Target, a DUF4157 domain-containing protein from Gammaproteobacteria: MLEQIENWIDSTNLKYSSQKVSCDKFSNEFDGFYPTEFLKNAYYVVVDQIPKPDFVGLREMGLGDFVDMDAAGITYKNTYYILPHVATNLRVHFHELVHVAQ

Starting design, an 84-residue minibinder: QRRYSFSILKELFEIMLSAFPPDGDTLEDQLDSLEELADSFLSFLDSLLEEGYFTEEEYDEIVEEFEEIYEEEKDLLIEIFRRR

This is the structural model for those sequences.
């Protein structure tokens, strides 16, 4: 059931909460695009493996390609997760921050 | 009766689009990958319609909304690649 995605997202963000980094560090780089207050409440985590939903229903619904894709980043609510090789790429941070704002 | 709300399907699509960061070599590669992802989601919506989760009117509404979200992501990628 897709409601499980919300619970999974909340659990994932809680699991990584001690590793999250505030996006307020980008205030200068993104001046004119994102308010400082928004950046203070947006976070990223650098991870070796992008967290994926563990429940079976998405593949059975035909979304197996999404579950299995090799993403370099992903946004769950106010937190995004990125691989180390994109962690210094401001275009990646900007893109994920739009999804945080969504 | 509808099993999934529009808001949960919208959230899922936005998560899928966020999994597409612009770390590729060219805008054209990114737009091609975005289109493939959007086609996969449309096929998923088609299967929900076939299984009776939507009326045809509800399906038309949700597809129109998702096309708007898709166009917003496409515009975002274009803007990111132009702003070097």
């Amino acid at each position: 059931m897709l409601e499980q995605i919300e619970n999974w997202i909340d659990s994932t963000n809680l699991k990584y909460s001690s590793q999250k980094v505030s996006c307020d560090k980008f205030s200068n780089e993104f001046d004119g695009f994102y308010p400082t207050e928004f950046l203070k409440n947006a976070y990223y985590v650098v991870v070796d493996q992008i967290p994926k939903p563990d429940f079976v229903g998405l593949r059975e619904m035909g979304l197996g390609d999404f579950v299995d894709m090799d993403a370099a980043g992903i946004t769950y609510k106010n937190t995004y997760y990125i691989l180390p090789h994109v962690a210094t790429n401001l275009r990646v941070h900007f893109h994920e921050l739009v999804h945080v704002a969504q | 009766q509808r099993r999934y709300s529009f808001s949960i399907l919208k959230e899922l699509f936005e998560i899928m689009l966020s999994a597409f960061p612009p770390d590729g070599d060219t805008l054209e590669d990114q737009l091609d990958s975005l289109e493939e992802l959007a086609d996969s989601f449309l096929s998923f919506l088609d299967s929900l319609l076939e299984e009776g989760y939507f009326t045809e009117e509800e399906y038309d509404e949700i597809v129109e909304e998702f096309e708007e979200i898709y166009e917003e992501e496409k515009d975002l990628l274009i803007e990111i690649f132009r702003r070097r």

The site included a hydrophobic patch around target Leu63 and Phe66, a strand from Gly73 to Tyr76, and a helix bearing Arg91, His95 and His99. The binder met it with three helices and the loop following the first. All structures and effects on binding were computed, and none was measured. Each mutant was compared with the parent, the best design up to that point.

## Mutant 1

Changing serine 18 to asparagine, alanine 19 to leucine and aspartate 23 to asparagine was predicted to weaken binding greatly. In the parent, Ser18 hydrogen-bonded to the backbone of target Thr75, Ala19 touched target Met69 and Ile74, and Asp23 met target Val86. Larger side chains may have crowded the strand, but the mutant could not be placed reliably.

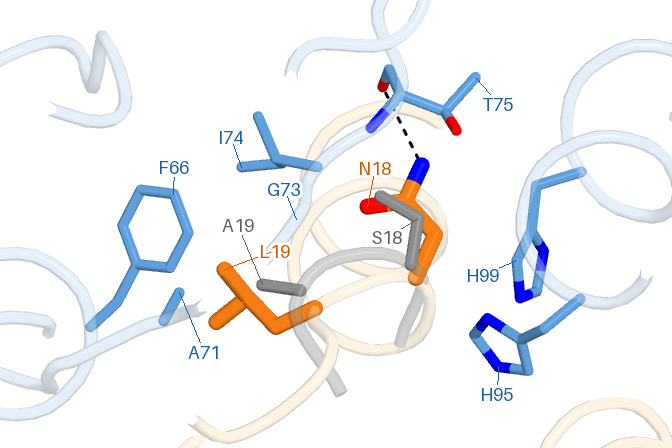
Serine 18 to asparagine and alanine 19 to leucine near target Ile74 and Thr75, with old side chains gray, new ones orange and target residues blue. Throughout, dashed lines are the polar contacts of just the one model drawn; only those that persist from model to model count as bonds in the text.

## Mutant 2

Predicted binding fell sharply with glutamate 14 to aspartate, methionine 16 to phenylalanine, glutamate 73 to isoleucine and leucine 76 to tyrosine. Asp14 gained a hydrogen bond to target His99, and Phe16 kept methionine's contacts. In helix 3, however, Ile73 could not replace glutamate's hydrogen bonds to target His95 and His99, and Tyr76 lost target Phe94 and His95, keeping only Val98. These losses probably dominated.

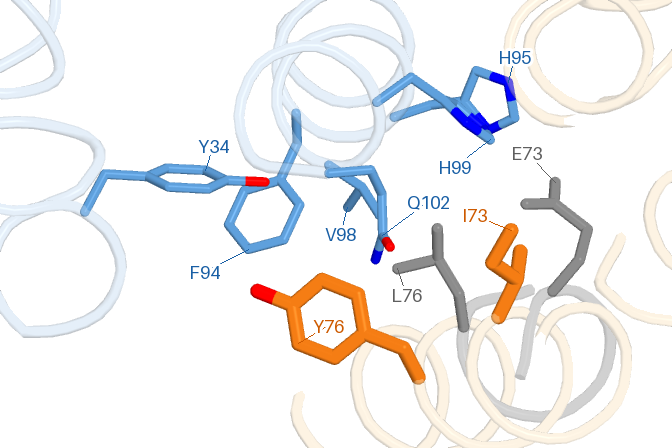
Leucine 76 to tyrosine and glutamate 73 to isoleucine beside target Phe94, His95, Val98 and His99.

## Mutant 3

Leucine 12 to phenylalanine, phenylalanine 44 to leucine, phenylalanine 81 to tyrosine and arginine 83 to phenylalanine together reduced predicted binding. Phe12 settled against target Ile5 and Leu63, but the smaller Leu44 lost target Met61. Tyr81 made no lasting contact, and Phe83 gave up arginine's contact with target Phe33.

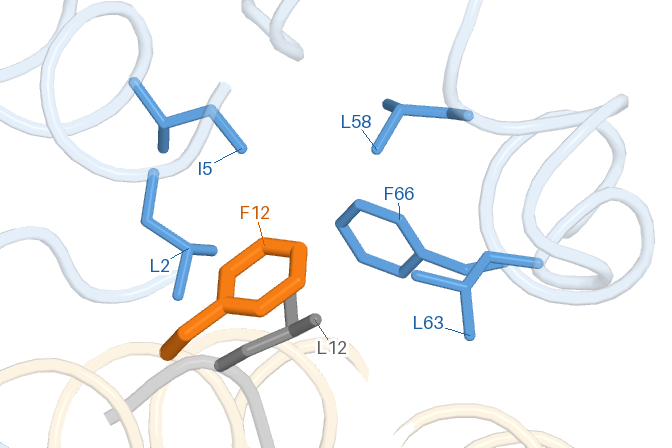
Leucine 12 to phenylalanine near target Leu2, Ile5 and Leu63.

## Mutant 4

With leucine 12 to glutamine, aspartate 23 to proline and glutamate 73 to lysine, predicted binding was much reduced. No dependable pose emerged, so any explanation was tentative. Lysine could not accept hydrogen bonds from the target histidines as Glu73 could, glutamine brought polarity to a hydrophobic area, and proline constrained the loop.

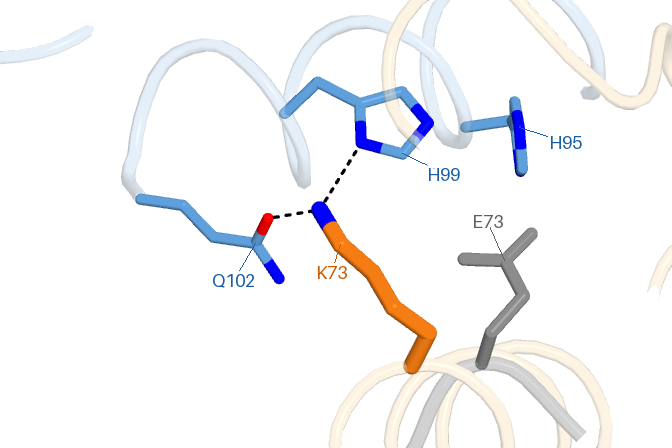
Glutamate 73 to lysine beside target His95 and His99.

## Mutant 5

Combining alanine 19 to leucine, aspartate 23 to methionine and isoleucine 80 to glycine was predicted to weaken binding substantially. Leu19 traded target Met69 for Phe66 and Ala71, while Met23 still met target Val86. Glycine removed the side chain that had rested on target Arg91, Phe94 and His95, and may also have destabilized helix 3.

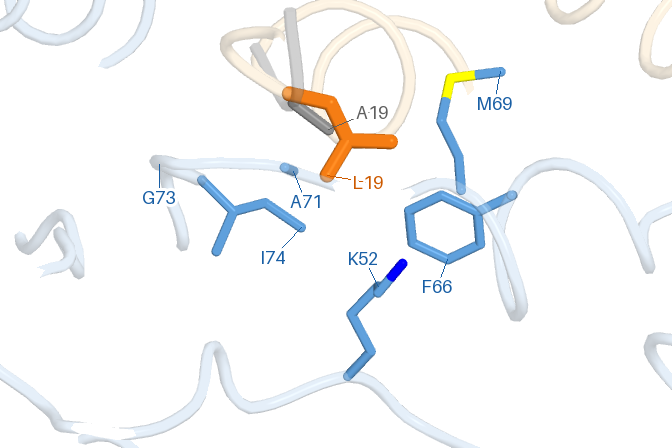
Alanine 19 to leucine among target Phe66, Met69, Ala71 and Ile74.

## Mutant 6

Predicted binding declined after proline 21 to lysine, glutamate 73 to serine and arginine 84 to aspartate. Asp84 removed a positive charge near target Arg91 but found no partner. Lys21 lost proline's packing against target Ala72 and Val92, and Ser73, apparently too short, bonded to neither target histidine.

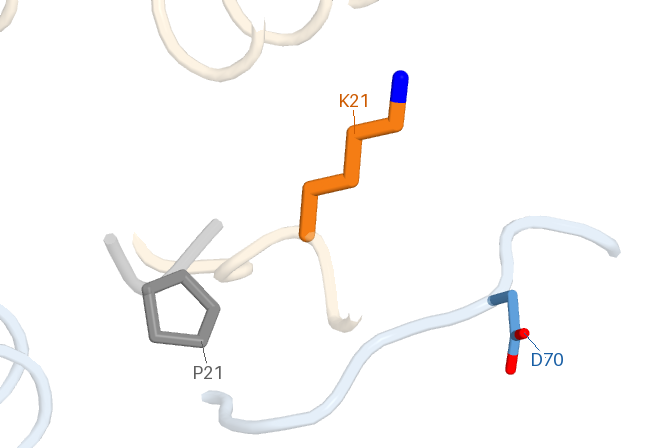
Proline 21 to lysine near target Asp70, with the old binder superimposed on the new pose.

## Mutant 7

Glutamate 11 to glutamine, glutamate 14 to threonine and isoleucine 80 to histidine were together predicted to weaken binding. Gln11 removed a negative charge near target Glu6, and Thr14 lay against target His99 and Gln102. The polar His80, however, lost target Phe94 and His95 and only grazed Arg91, suggesting that this position needed a hydrophobic side chain.

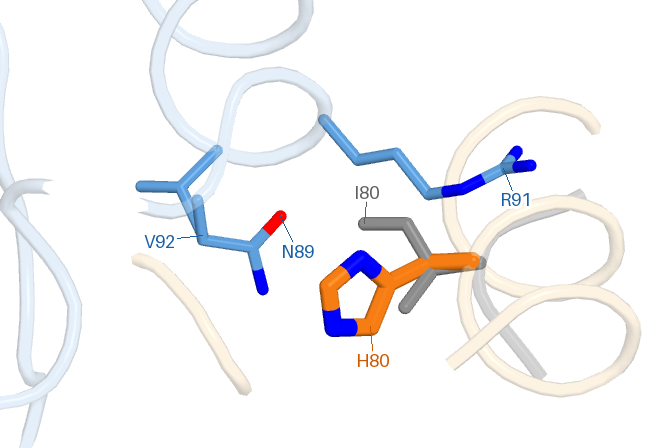
Isoleucine 80 to histidine near target Asn89, Arg91 and Val92, with the old binder superimposed on the new pose.

## Mutant 8

A large drop in predicted binding followed isoleucine 15 to tryptophan, phenylalanine 20 to asparagine and leucine 77 to serine. Ile15 had fitted against target Ile74 and Tyr76, where tryptophan may have been too bulky. Phe20 and Leu77 had only brushed target His95 but might have supported the binder's fold. The pose was too uncertain to distinguish these possibilities.

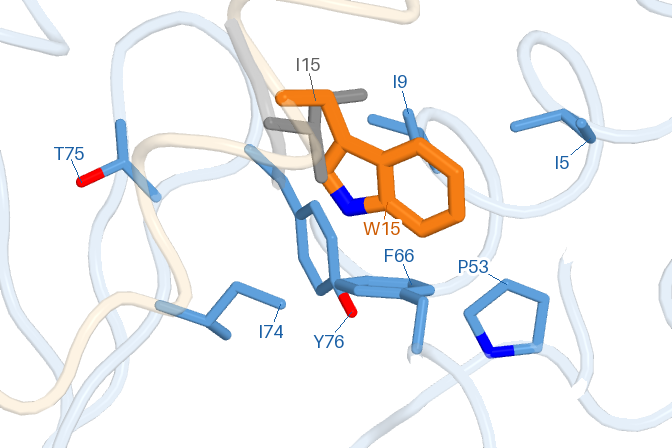
Isoleucine 15 to tryptophan near target Ile74 and Tyr76.

## Mutant 9

The mutations leucine 17 to glutamine, serine 18 to tyrosine and glutamate 72 to leucine greatly reduced predicted binding. Again no reliable pose was found. Leu17 and Glu72 had made little or no target contact, so suspicion fell on replacing Ser18, whose small hydroxyl-bearing side chain sat between target Thr75 and His99.

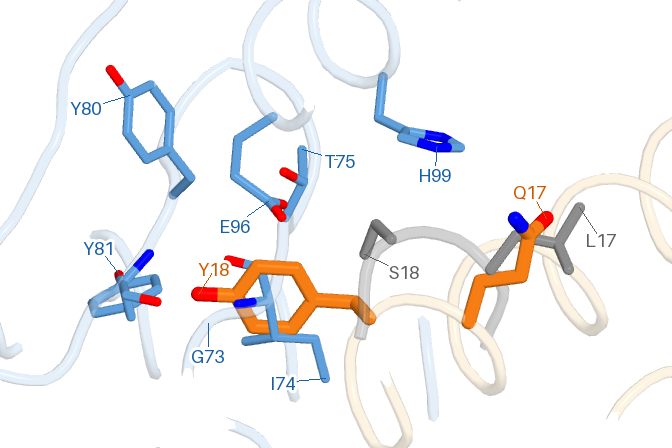
Serine 18 to tyrosine and leucine 17 to glutamine near target Thr75 and His99, with the mutant superimposed on the parent's pose.

## Mutant 10

Changing glutamate 14 to glutamine, phenylalanine 20 to glutamate, proline 22 to leucine and serine 40 to isoleucine was predicted to strengthen binding. Glu20, replacing a residue with little contact, formed a salt bridge with target Arg91 and backbone hydrogen bonds with target Ala72 and Gly73, although it lay near target Glu96. Leu22 left proline's site on the target helix for target Asp70 and His85, and binder Gly24 gained a backbone bond to target Arg91.

Gln14 made a backbone hydrogen bond with target His99, and Ile40 reached target Asp65 and Phe66. These gains apparently outweighed the packing lost at binder Ala19 and Leu76, though no single mutation could be credited. This mutant became the parent.

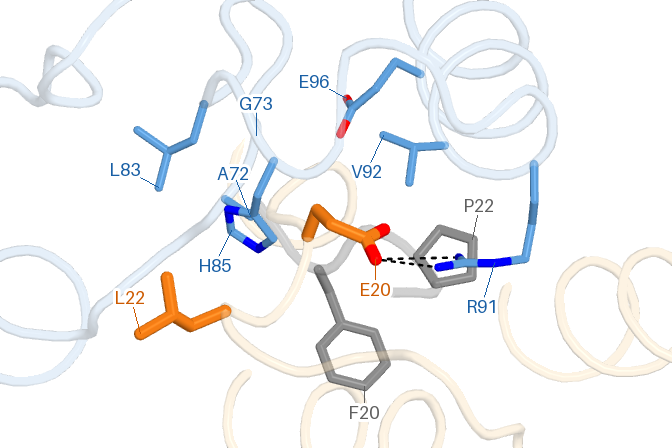
Phenylalanine 20 to glutamate and proline 22 to leucine near target Ala72, Gly73, His85 and Arg91.

## Mutant 11

Glutamine 14 to tyrosine, glutamate 20 to tyrosine and leucine 37 to tryptophan reduced predicted binding markedly. Tyr20 kept the backbone bonds to the target but lost the salt bridge, and the hydrogen bonds from binder residues 14, 22 and 24 disappeared. Trp37 added target Asp65 to leucine's contacts with Phe66 and Met69, but binder Ile40 lost target Phe66. Extra bulk seemed a poor substitute for the polar network.

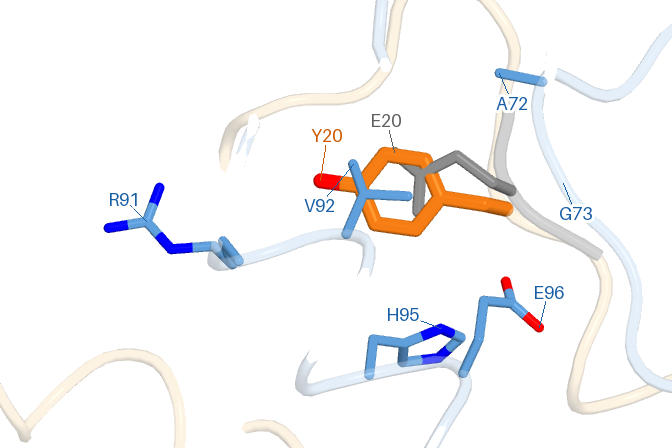
Glutamate 20 to tyrosine near target Gly73, Arg91 and His95.

## Mutant 12

Predicted binding was reduced by glutamine 14 to histidine, leucine 37 to alanine and glutamate 73 to alanine. His14 bonded to target Gln102 instead of His99. The likelier costs were the truncations: Ala37 no longer covered target Phe66, and Ala73 lost both bonds to the target histidines.

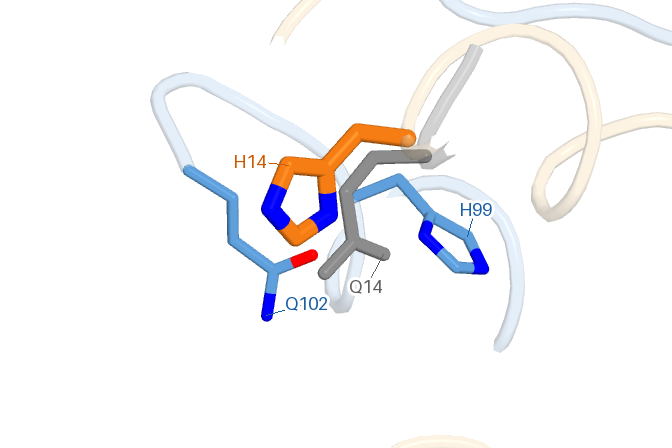
Glutamine 14 to histidine beside target His99 and Gln102.

## Mutant 13

Tyrosine 4 to phenylalanine, methionine 16 to phenylalanine and serine 47 to glycine left predicted binding essentially unchanged. Phe4 still met target Leu2, Phe16 still met target Leu63 and Phe66, and Ser47 had offered little contact to lose. This tolerance suggested that Phe16 was not the main problem in mutant 2. The parent was retained.

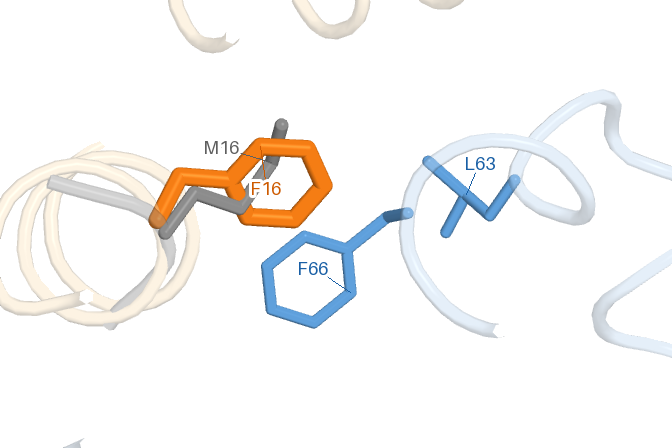
Methionine 16 to phenylalanine beside target Leu63 and Phe66.

## Mutant 14

Leucine 17 to methionine, glutamate 36 to aspartate and leucine 77 to tyrosine were predicted to weaken binding. Met17 remained marginal to the interface, Asp36 lost glutamate's contact with target Met69, and Tyr77 gained a hydrogen bond to target His95. The contacts did not clearly explain the decline.

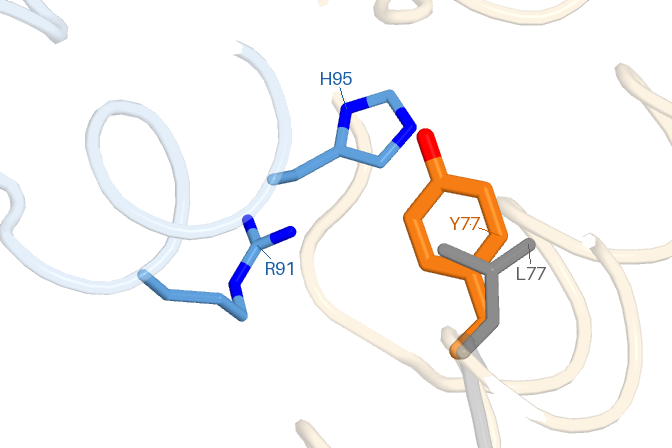
Leucine 77 to tyrosine near target Arg91 and His95.

## Mutant 15

With arginine 2 to glutamate, serine 47 to isoleucine and isoleucine 80 to leucine, predicted binding improved. Glu2 bonded to the backbone of target Met1 and Leu2, where arginine had found no steady partner. Ile47 packed against target Met61, which serine had only skimmed, plausibly extending the hydrophobic interface. Leu80 preserved isoleucine's contacts with target Arg91, Phe94 and His95. All three mutations passed into the new parent.

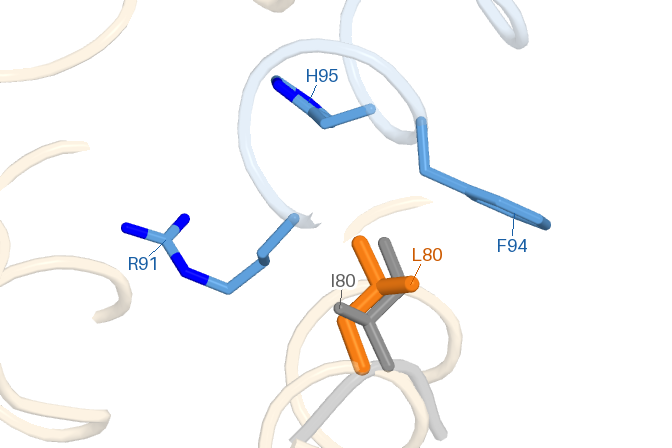
Isoleucine 80 to leucine beside target Arg91, Phe94 and His95.

## Mutant 16

Isoleucine 8 to lysine, glutamate 36 to lysine and arginine 84 to glutamine were predicted to strengthen binding. Lys8 exchanged packing on target Leu2 for a salt bridge with target Glu6, while binder Leu12 took up contact with that leucine. The neutral Gln84 came to rest against target Arg91. Lys36 lost target Met69, and binder Glu2 lost its contacts. Better charge matching may have outweighed these losses, and the mutations were kept.

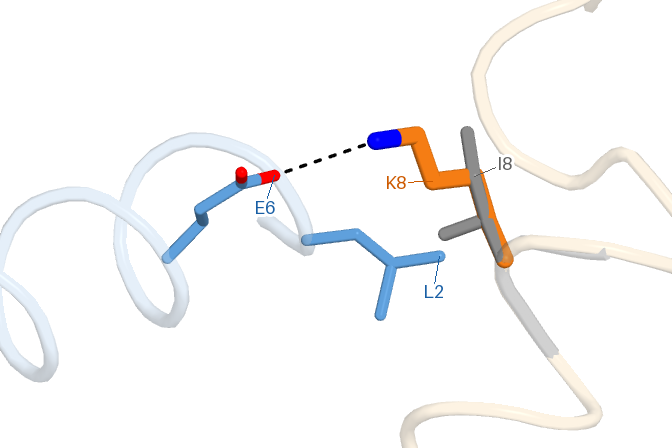
Isoleucine 8 to lysine near target Leu2 and Glu6.

## What the predictions favored

Mutant 16 was the best design overall, carrying the mutations of mutants 10, 15 and 16. Its modelled interface was confident, and its predicted binding far exceeded that of the starting design.

Final sequence: QERYSFSKLKELFQIMLSAEPLDGDTLEDQLDSLEKLADIFLSFLDILLEEGYFTEEEYDEIVEEFEEIYEEEKDLLIELFRRQ

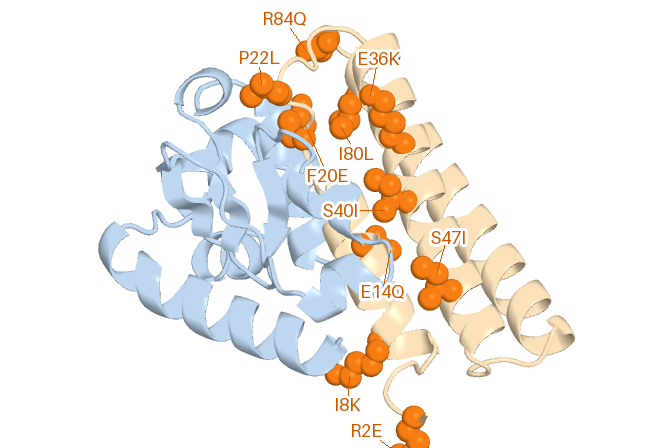
The final complex, with the target pale blue, the binder pale orange and side chains that differ from the start as orange spheres.

Because mutations came in groups, preferences at individual positions remained inferences. The predictions favored hydrophobic binder residues at 16, 37, 40, 44 and 47 over target Met61, Leu63, Phe66 and Met69. They also favored Ile15 against the target strand, and Leu76 with leucine or isoleucine at 80 against the target helix.

Polar groups were favored where they had specific partners: binder Ser18 with the backbone of target Thr75, Glu73 with target His95 and His99, Gln14 with target His99, Glu20 with target Arg91, and Lys8 with target Glu6. The changes to avoid, each seen only in mutants with reduced predicted binding, were enlarging binder residues 15, 18 or 19, shrinking 37 or 44, replacing Glu73, and placing glycine or histidine at 80.